# Reading a minibinder interface on a bacterial zinc-finger protein

A tyrosine just beyond the target's last helix marks one end of the binding site, where it meets side chains from two helices of the starting binder. The target is a putative zinc-finger domain-containing protein from bacteria, possibly one domain of it, and the binder has 77 residues in four helical segments.

Target: MKCDDVFKLISDYIDRELKRDIEEIIEEHIRECERCFALMKTLEKTIFLSKSIYKRRRKVPKKVLEKVYYEVRIRYRK

Starting binder: MSIFEETIELWKLILDAMKKILKDMDDEDAEELLEEVKELKNDDIKNLRENASKEMVKVMDKRLKKVADELEDFIKN

Predicted structure:
């Protein structure tokens, strides 16, 4: 597979939504391609940290969450 | 602004939001998670600029937008 083709599937790969045989093809590609591996790991770590925060939401003061929500909405969604 | 710049700014926004949340989180694991967010380095941003094609960046941007949407949703509820 070409790098661009791998990346069309990379989001689903990270979410473990692909069939195993397709996962293995992607895994073989990223073993041989440092470019794809580095980019995938960056995205994967960002997603992991976001989910880790989500699991611990109750331990965050609501005022902090509200400020972060409005910051994201204003800067990203206008 | 190019798709590269838009994606990098979105990524920085997400990381900044995570840092702000983690600094005030009442949780024993928060300090470790904060250090992991800080370890996402300028080299990773440089790697995106140097290695990602426009098509790769579009895919990453789409996924990062989903991350931002999920952050908004859990904050609302």
């Amino acid at each position: 597979m070409k790098c661009d083709d791998v990346f069309k599937l990379i989001s689903d790969y990270i979410d473990r939504e692909l069939k195993r045989d397709i996962e293995e093809i992607i895994e073989e590609h990223i073993r041989e391609c440092e470019r794809c591996f580095a980019l995938m790991k960056t995205l994967e770590k960002t997603i992991f940290l976001s989910k880790s925060i989500y699991k611990r939401r109750r331990k965050v003061p609501k005022k902090v969450l509200e400020k972060v929500y409005y910051e994201v909405r204003i800067r990203y969604r206008k | 602004m190019s798709i590269f710049e838009e994606t990098i700014e979105l990524w920085k926004l997400i990381l900044d939001a995570m840092k702000k949340i983690l600094k005030d989180m009442d949780d024993e694991d928060a300090e470790e998670l904060l250090e992991e967010v800080k370890e996402l380095k300028n080299d990773d941003i440089k790697n995106l600029r140097e290695n990602a094609s426009k098509e790769m960046v579009k895919v990453m941007d789409k996924r990062l937008k989903k991350v931002a949407d999920e952050l908004e949703d859990f904050i609302k509820n």

All structures and effects described here come from computer models, and none has been checked by experiment. Each mutant is a changed binder, made from and compared with the best design so far, called the template.

## A52F/E72Q

What does A52F/E72Q do to the starting binder?

Result: The pair is predicted to be very harmful. In the template, loop residue A52 rests on target L39, and E72 in helix 4 lies against target Y69. The mutant cannot be placed reliably on the target. Phenylalanine may crowd the loop, but the loss of charge at 72 could also matter.

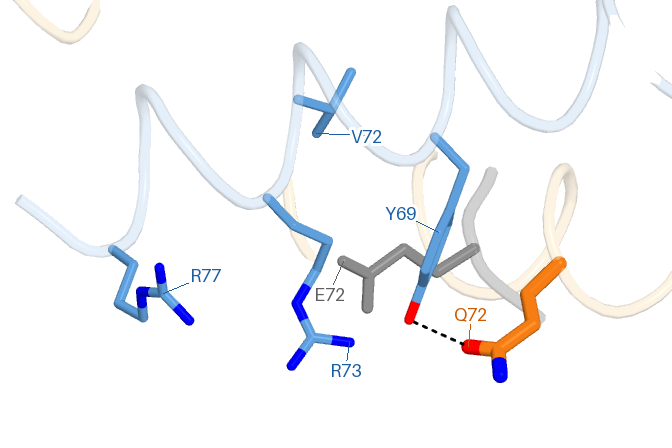
E72Q beside target Y69, V72, R73 and R77, with the old side chain gray, the new one orange and target residues blue. Dashes in these pictures mark polar contacts in a single prediction; some don't hold up in repeat predictions, and the text doesn't count them.

## I21L

How does the isomer swap I21L in helix 1 fare?

Result: Predicted affinity decreases sharply. I21 nestles among target I53, V60, L65 and V68, whereas leucine reaches only V60. The following loop also loses contacts, including the backbone hydrogen bond from binder D26 to target K59. Both side chains are equally large, so the branching pattern probably matters.

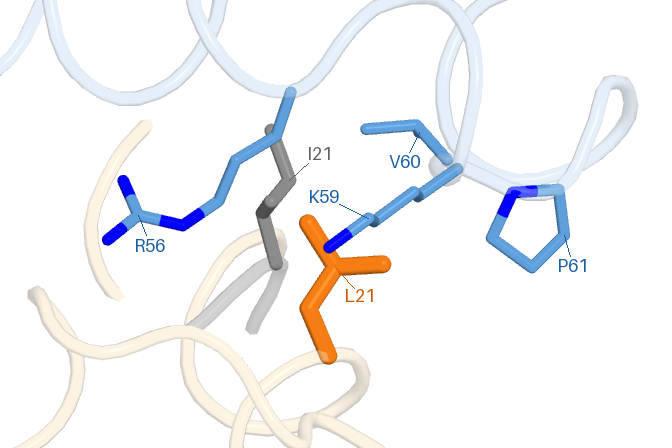
I21L near target R56, K59, V60 and P61, with the earlier binder laid onto the mutant's pose.

## L10Y/K65Q

What follows from L10Y/K65Q, in helices 1 and 4?

Result: This mutant comes out far behind in the prediction. Binder L10 and K65 both lean on target Y76, the tyrosine at the end of the site. With both replaced, no dependable binding geometry emerges, and their separate effects are unknown.

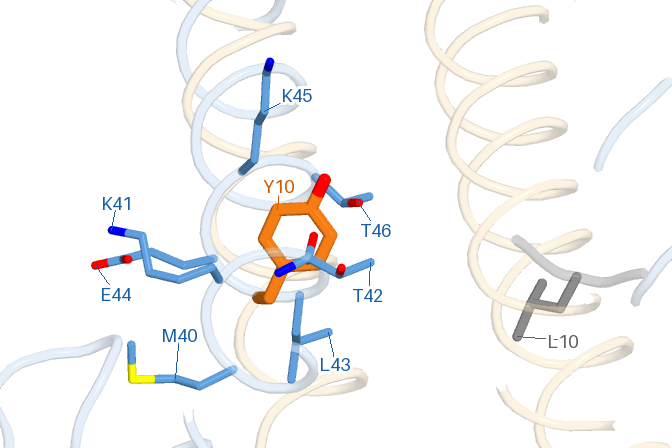
L10Y near target residues M40 to T46, with the mutant laid onto the template's pose.

## L40K/M56G

What is the effect of L40K/M56G?

Result: The combination is predicted to be strongly deleterious. L40 in helix 2 touches target K45, while M56 in helix 4 covers target C3, F7 and R35. The mutant's position is uncertain. Lysine could repel K45, and glycine removes a hydrophobic side chain and tends to loosen helices, so either could be responsible.

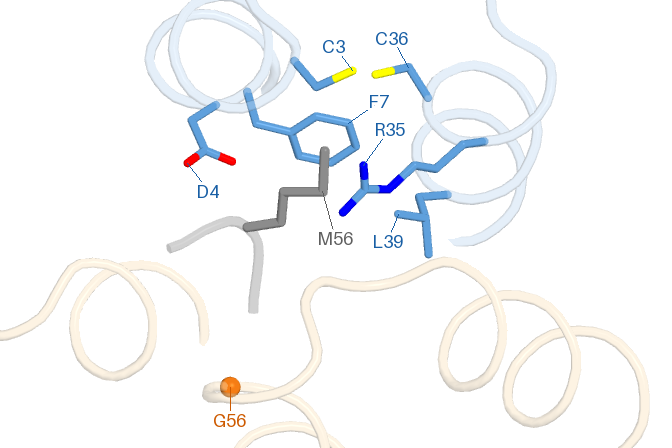
M56G near target C3, F7, R35 and L39, with the mutant laid onto the template's pose.

## L71K/E72N

How does helix 4 respond to L71K/E72N?

Result: A large decrease in affinity is predicted. Binder L71 has no consistent target partner here, and E72 lies on target Y69. The model finds no convincing complex. Both mutants that replace E72 fare badly, but each carries a second change, so the glutamate's importance remains unsettled.

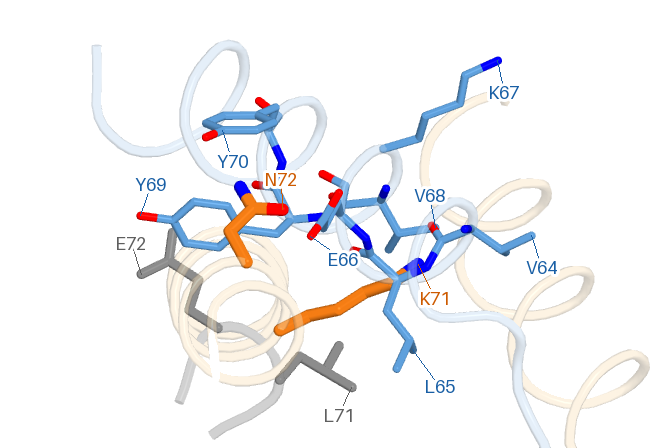
L71K/E72N near target residues V64 to Y70, with the mutant laid onto the template's pose.

## L13M/R63Q

What happens with L13M/R63Q?

Result: These changes are predicted to be highly harmful. L13 in helix 1 contacts target V72, R75 and Y76. R63 in helix 4 hydrogen-bonds to target S11, pairs with D15 and lies along L43 and I47, though it is also near the positive K51. The mutant has no trustworthy placement. Glutamine cannot keep the salt bridge, but methionine may contribute too.

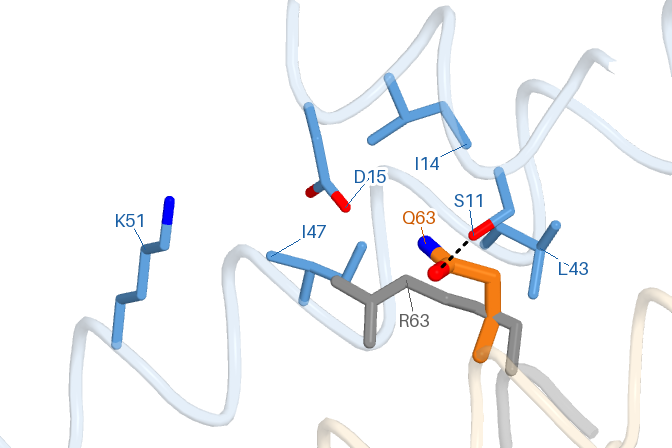
R63Q among target S11, D15, L43, I47 and K51.

## K65R/I75A

Where does K65R/I75A, both in helix 4, leave the design?

Result: The mutant comes out ahead in the prediction and becomes the template. R65 keeps lysine's contact with target Y76 and adds a backbone hydrogen bond to it. A75 still touches target V68 and Y69 but loses isoleucine's reach to L65. New hydrogen bonds join binder V67 to target Y54 and binder D69 to target Y76. Helix 4 may be seated better, though neither change can be credited alone.

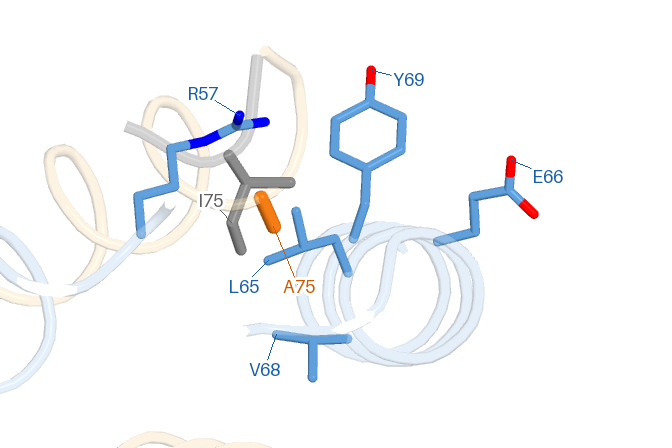
I75A beside target R57, L65, V68 and Y69.

## I21V

What does I21V, which removes one carbon, do?

Result: Predicted affinity decreases. Valine touches the same target residues as the template's isoleucine: I53, V60 and V68. Elsewhere, binder E72 gains a salt bridge, but D16 loses one, and R65 and V67 lose backbone hydrogen bonds. Valine shares isoleucine's branching near the backbone, which may explain why it costs less than leucine did, yet it probably underfills the space.

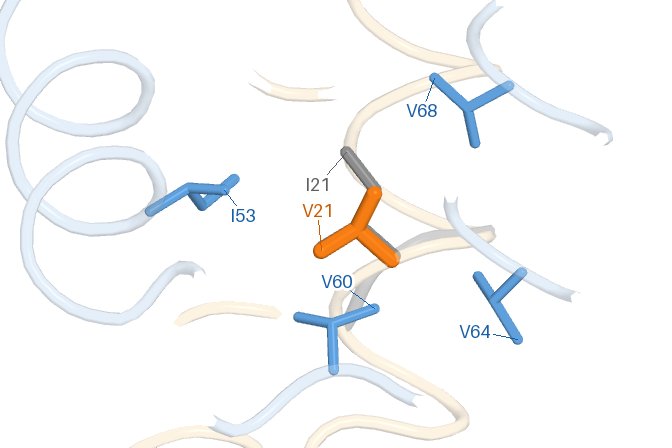
I21V among target I53, V60, V64 and V68.

## M60W/D69P

How does M60W/D69P affect helix 4?

Result: It is predicted to be severely deleterious. Binder M60 fits against target F7, L39 and L43, while binder D69 hydrogen-bonds to target Y76 and pairs with R77. No reliable arrangement is found for the mutant. Tryptophan may be too bulky, and proline commonly disrupts a helix.

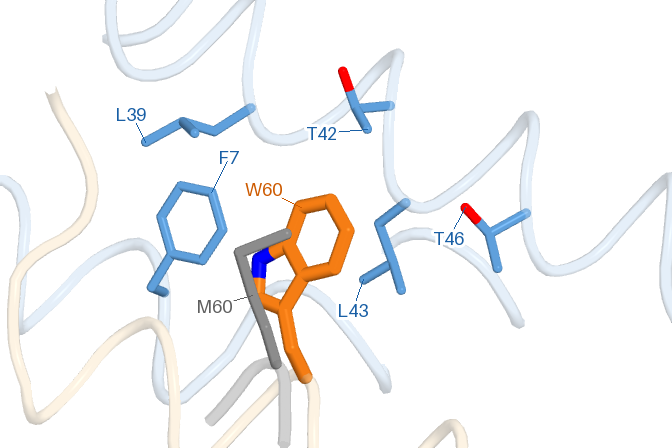
M60W beside target F7, L39, T42, L43 and T46.

## L13W/E70Y

What comes of adding two aromatic side chains with L13W/E70Y?

Result: The mutant falls behind in the prediction. W13 keeps target V72 and R75 but loses leucine's contacts with E71 and Y76. Y70 in helix 4 retains glutamate's contact with target Y54 and extends to S50 and K51. Binder D16 loses its salt bridge and R65 its hydrogen bond to target Y76. Losses around the target's last helix may outweigh the gains.

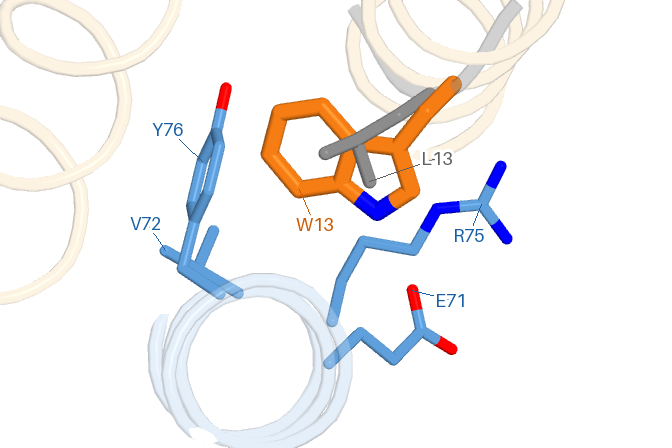
L13W beside target E71, V72, R75 and Y76.

## D26G

What does D26G do in the loop after helix 1?

Result: A steep decrease in affinity is predicted. D26 forms a backbone-to-backbone hydrogen bond with target K59, while glycine makes no lasting contact. Binder M25 also loses target I53, and D27 no longer rests on R56 and K59. Glycine has the same backbone groups, so its flexibility probably lets the loop slip out of position.

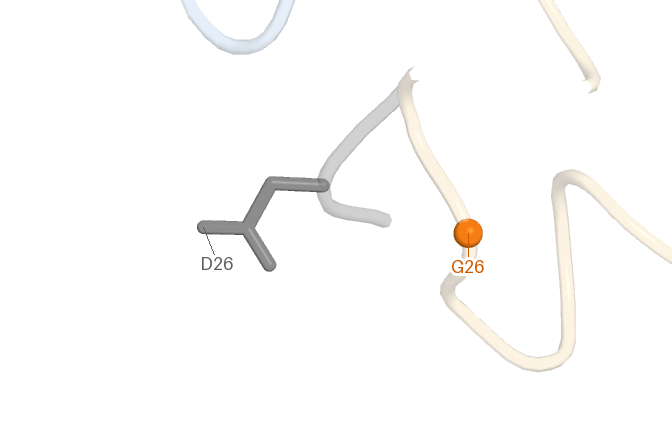
D26G, with the earlier binder laid onto the mutant's pose.

## D44E

How does the longer acid of D44E fare in helix 3?

Result: The change is predicted to be neutral, and the template stays. D44 touches and hydrogen-bonds to target T42, whereas glutamate has no regular partner. Binder N51 gains contact with target L39, and M18 loses S50. The hydrogen bond appears dispensable.

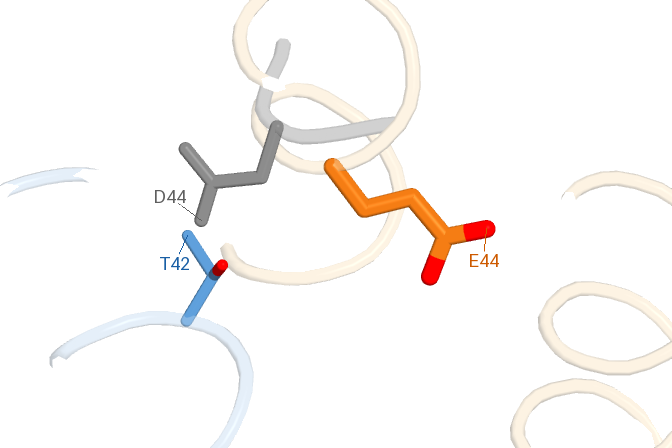
D44E beside target T42.

## A17G/L33E

What is the outcome of A17G/L33E?

Result: The pair comes out well behind in the prediction, by a large margin. Position 17 in helix 1 only grazes target V68, before and after. In helix 2, L33 rests on target S52, while E33 hydrogen-bonds to it, touches L49 and pairs with R56. However, binder L13 loses target V72 and Y76, and D16 loses R75. Glycine may weaken helix 1, or glutamate may disturb the binder's own packing.

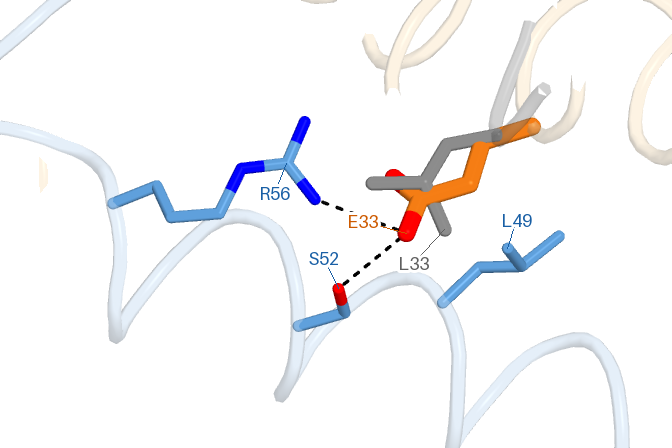
L33E beside target L49, S52 and R56.

## I21D/E70D

What do the two aspartates of I21D/E70D do?

Result: They are predicted to be very harmful together. Binder I21 contacts target I53, V60 and V68, and E70 lies on Y54. The mutant has no well-defined position. A charge in that hydrophobic cluster is a plausible cause, given the other changes at 21, but E70D is not tested alone.

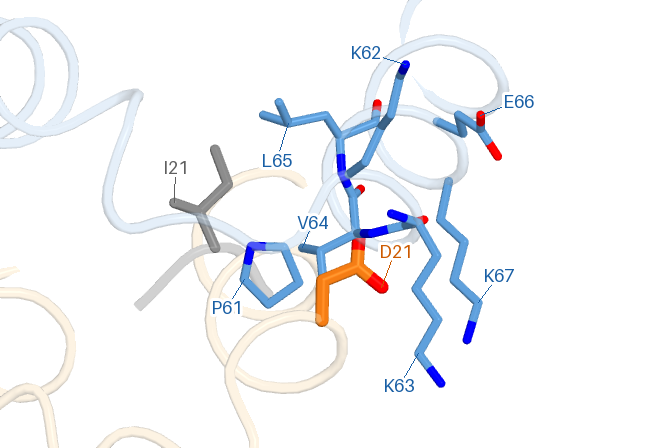
I21D near target residues P61 to K67, with the mutant laid onto the template's pose.

## A75L

What does A75L do near the end of helix 4?

Result: It is predicted to be beneficial and is carried forward. Alanine touches target V68 and Y69. Leucine adds L65 and V72, plus a backbone hydrogen bond to R57, and binder E72 gains a salt bridge with target K78. Leucine probably covers this hydrophobic surface more fully. It is never compared directly with the original isoleucine.

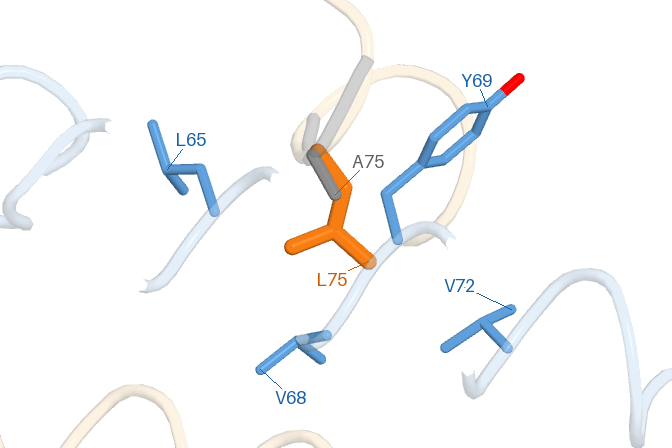
A75L among target L65, V68, Y69 and V72.

## D16E

How does D16E in helix 1 compare with the template?

Result: Predicted affinity decreases, so D16 stays. Both acids form a salt bridge with target R75, and binder E55 even gains a contact with target D4. The contacts do not explain the decline.

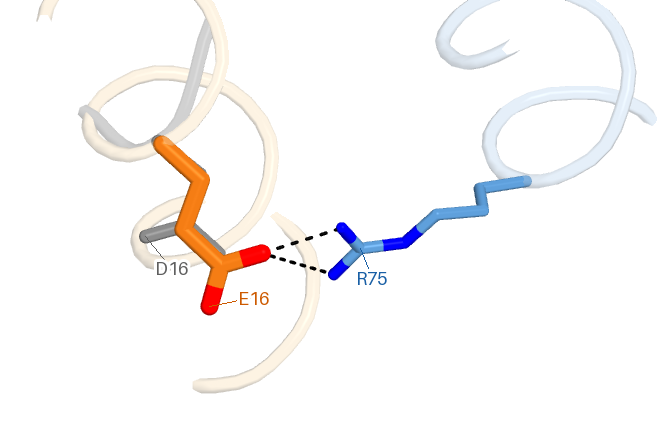
D16E beside target R75.

## The final design and what the target favors

The best design carries K65R and I75L, the latter reached through alanine. It comes out far ahead of the start in the prediction, with a confidently modelled interface.

Final binder: MSIFEETIELWKLILDAMKKILKDMDDEDAEELLEEVKELKNDDIKNLRENASKEMVKVMDKRLRKVADELEDFLKN

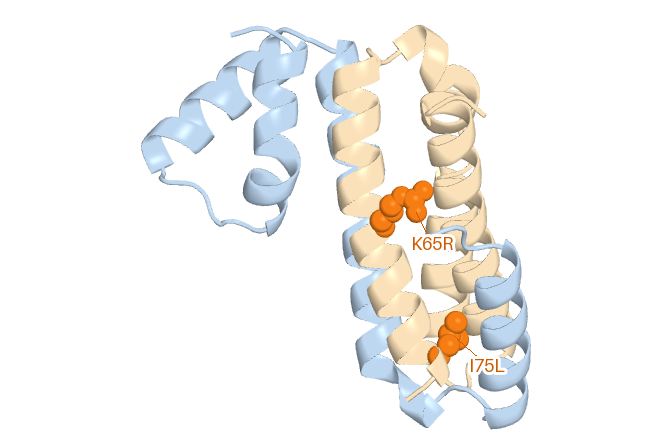
The final complex, with the target pale blue, the binder pale orange and side chains that differ from the start as orange spheres.

The predictions favor well-fitted hydrophobic side chains against the target's C-terminal helical surface. Single changes support isoleucine over leucine or valine at binder position 21, facing target I53, V60 and V68, and leucine over alanine at 75, facing target L65, V68, Y69 and V72. They also favor aspartate over glycine at 26, beside target K59, and over glutamate at 16, opposite target R75. Position 44 accepts either acid.

Evidence from paired changes is less certain. It favors keeping binder L10, L13, R65 and D69 around target Y76, M56 and M60 on target F7, and R63 between target S11 and D15. The predictions argue against glycine or proline in the contacting helices, charge at hydrophobic positions, and large aromatics in place of smaller side chains that already fit.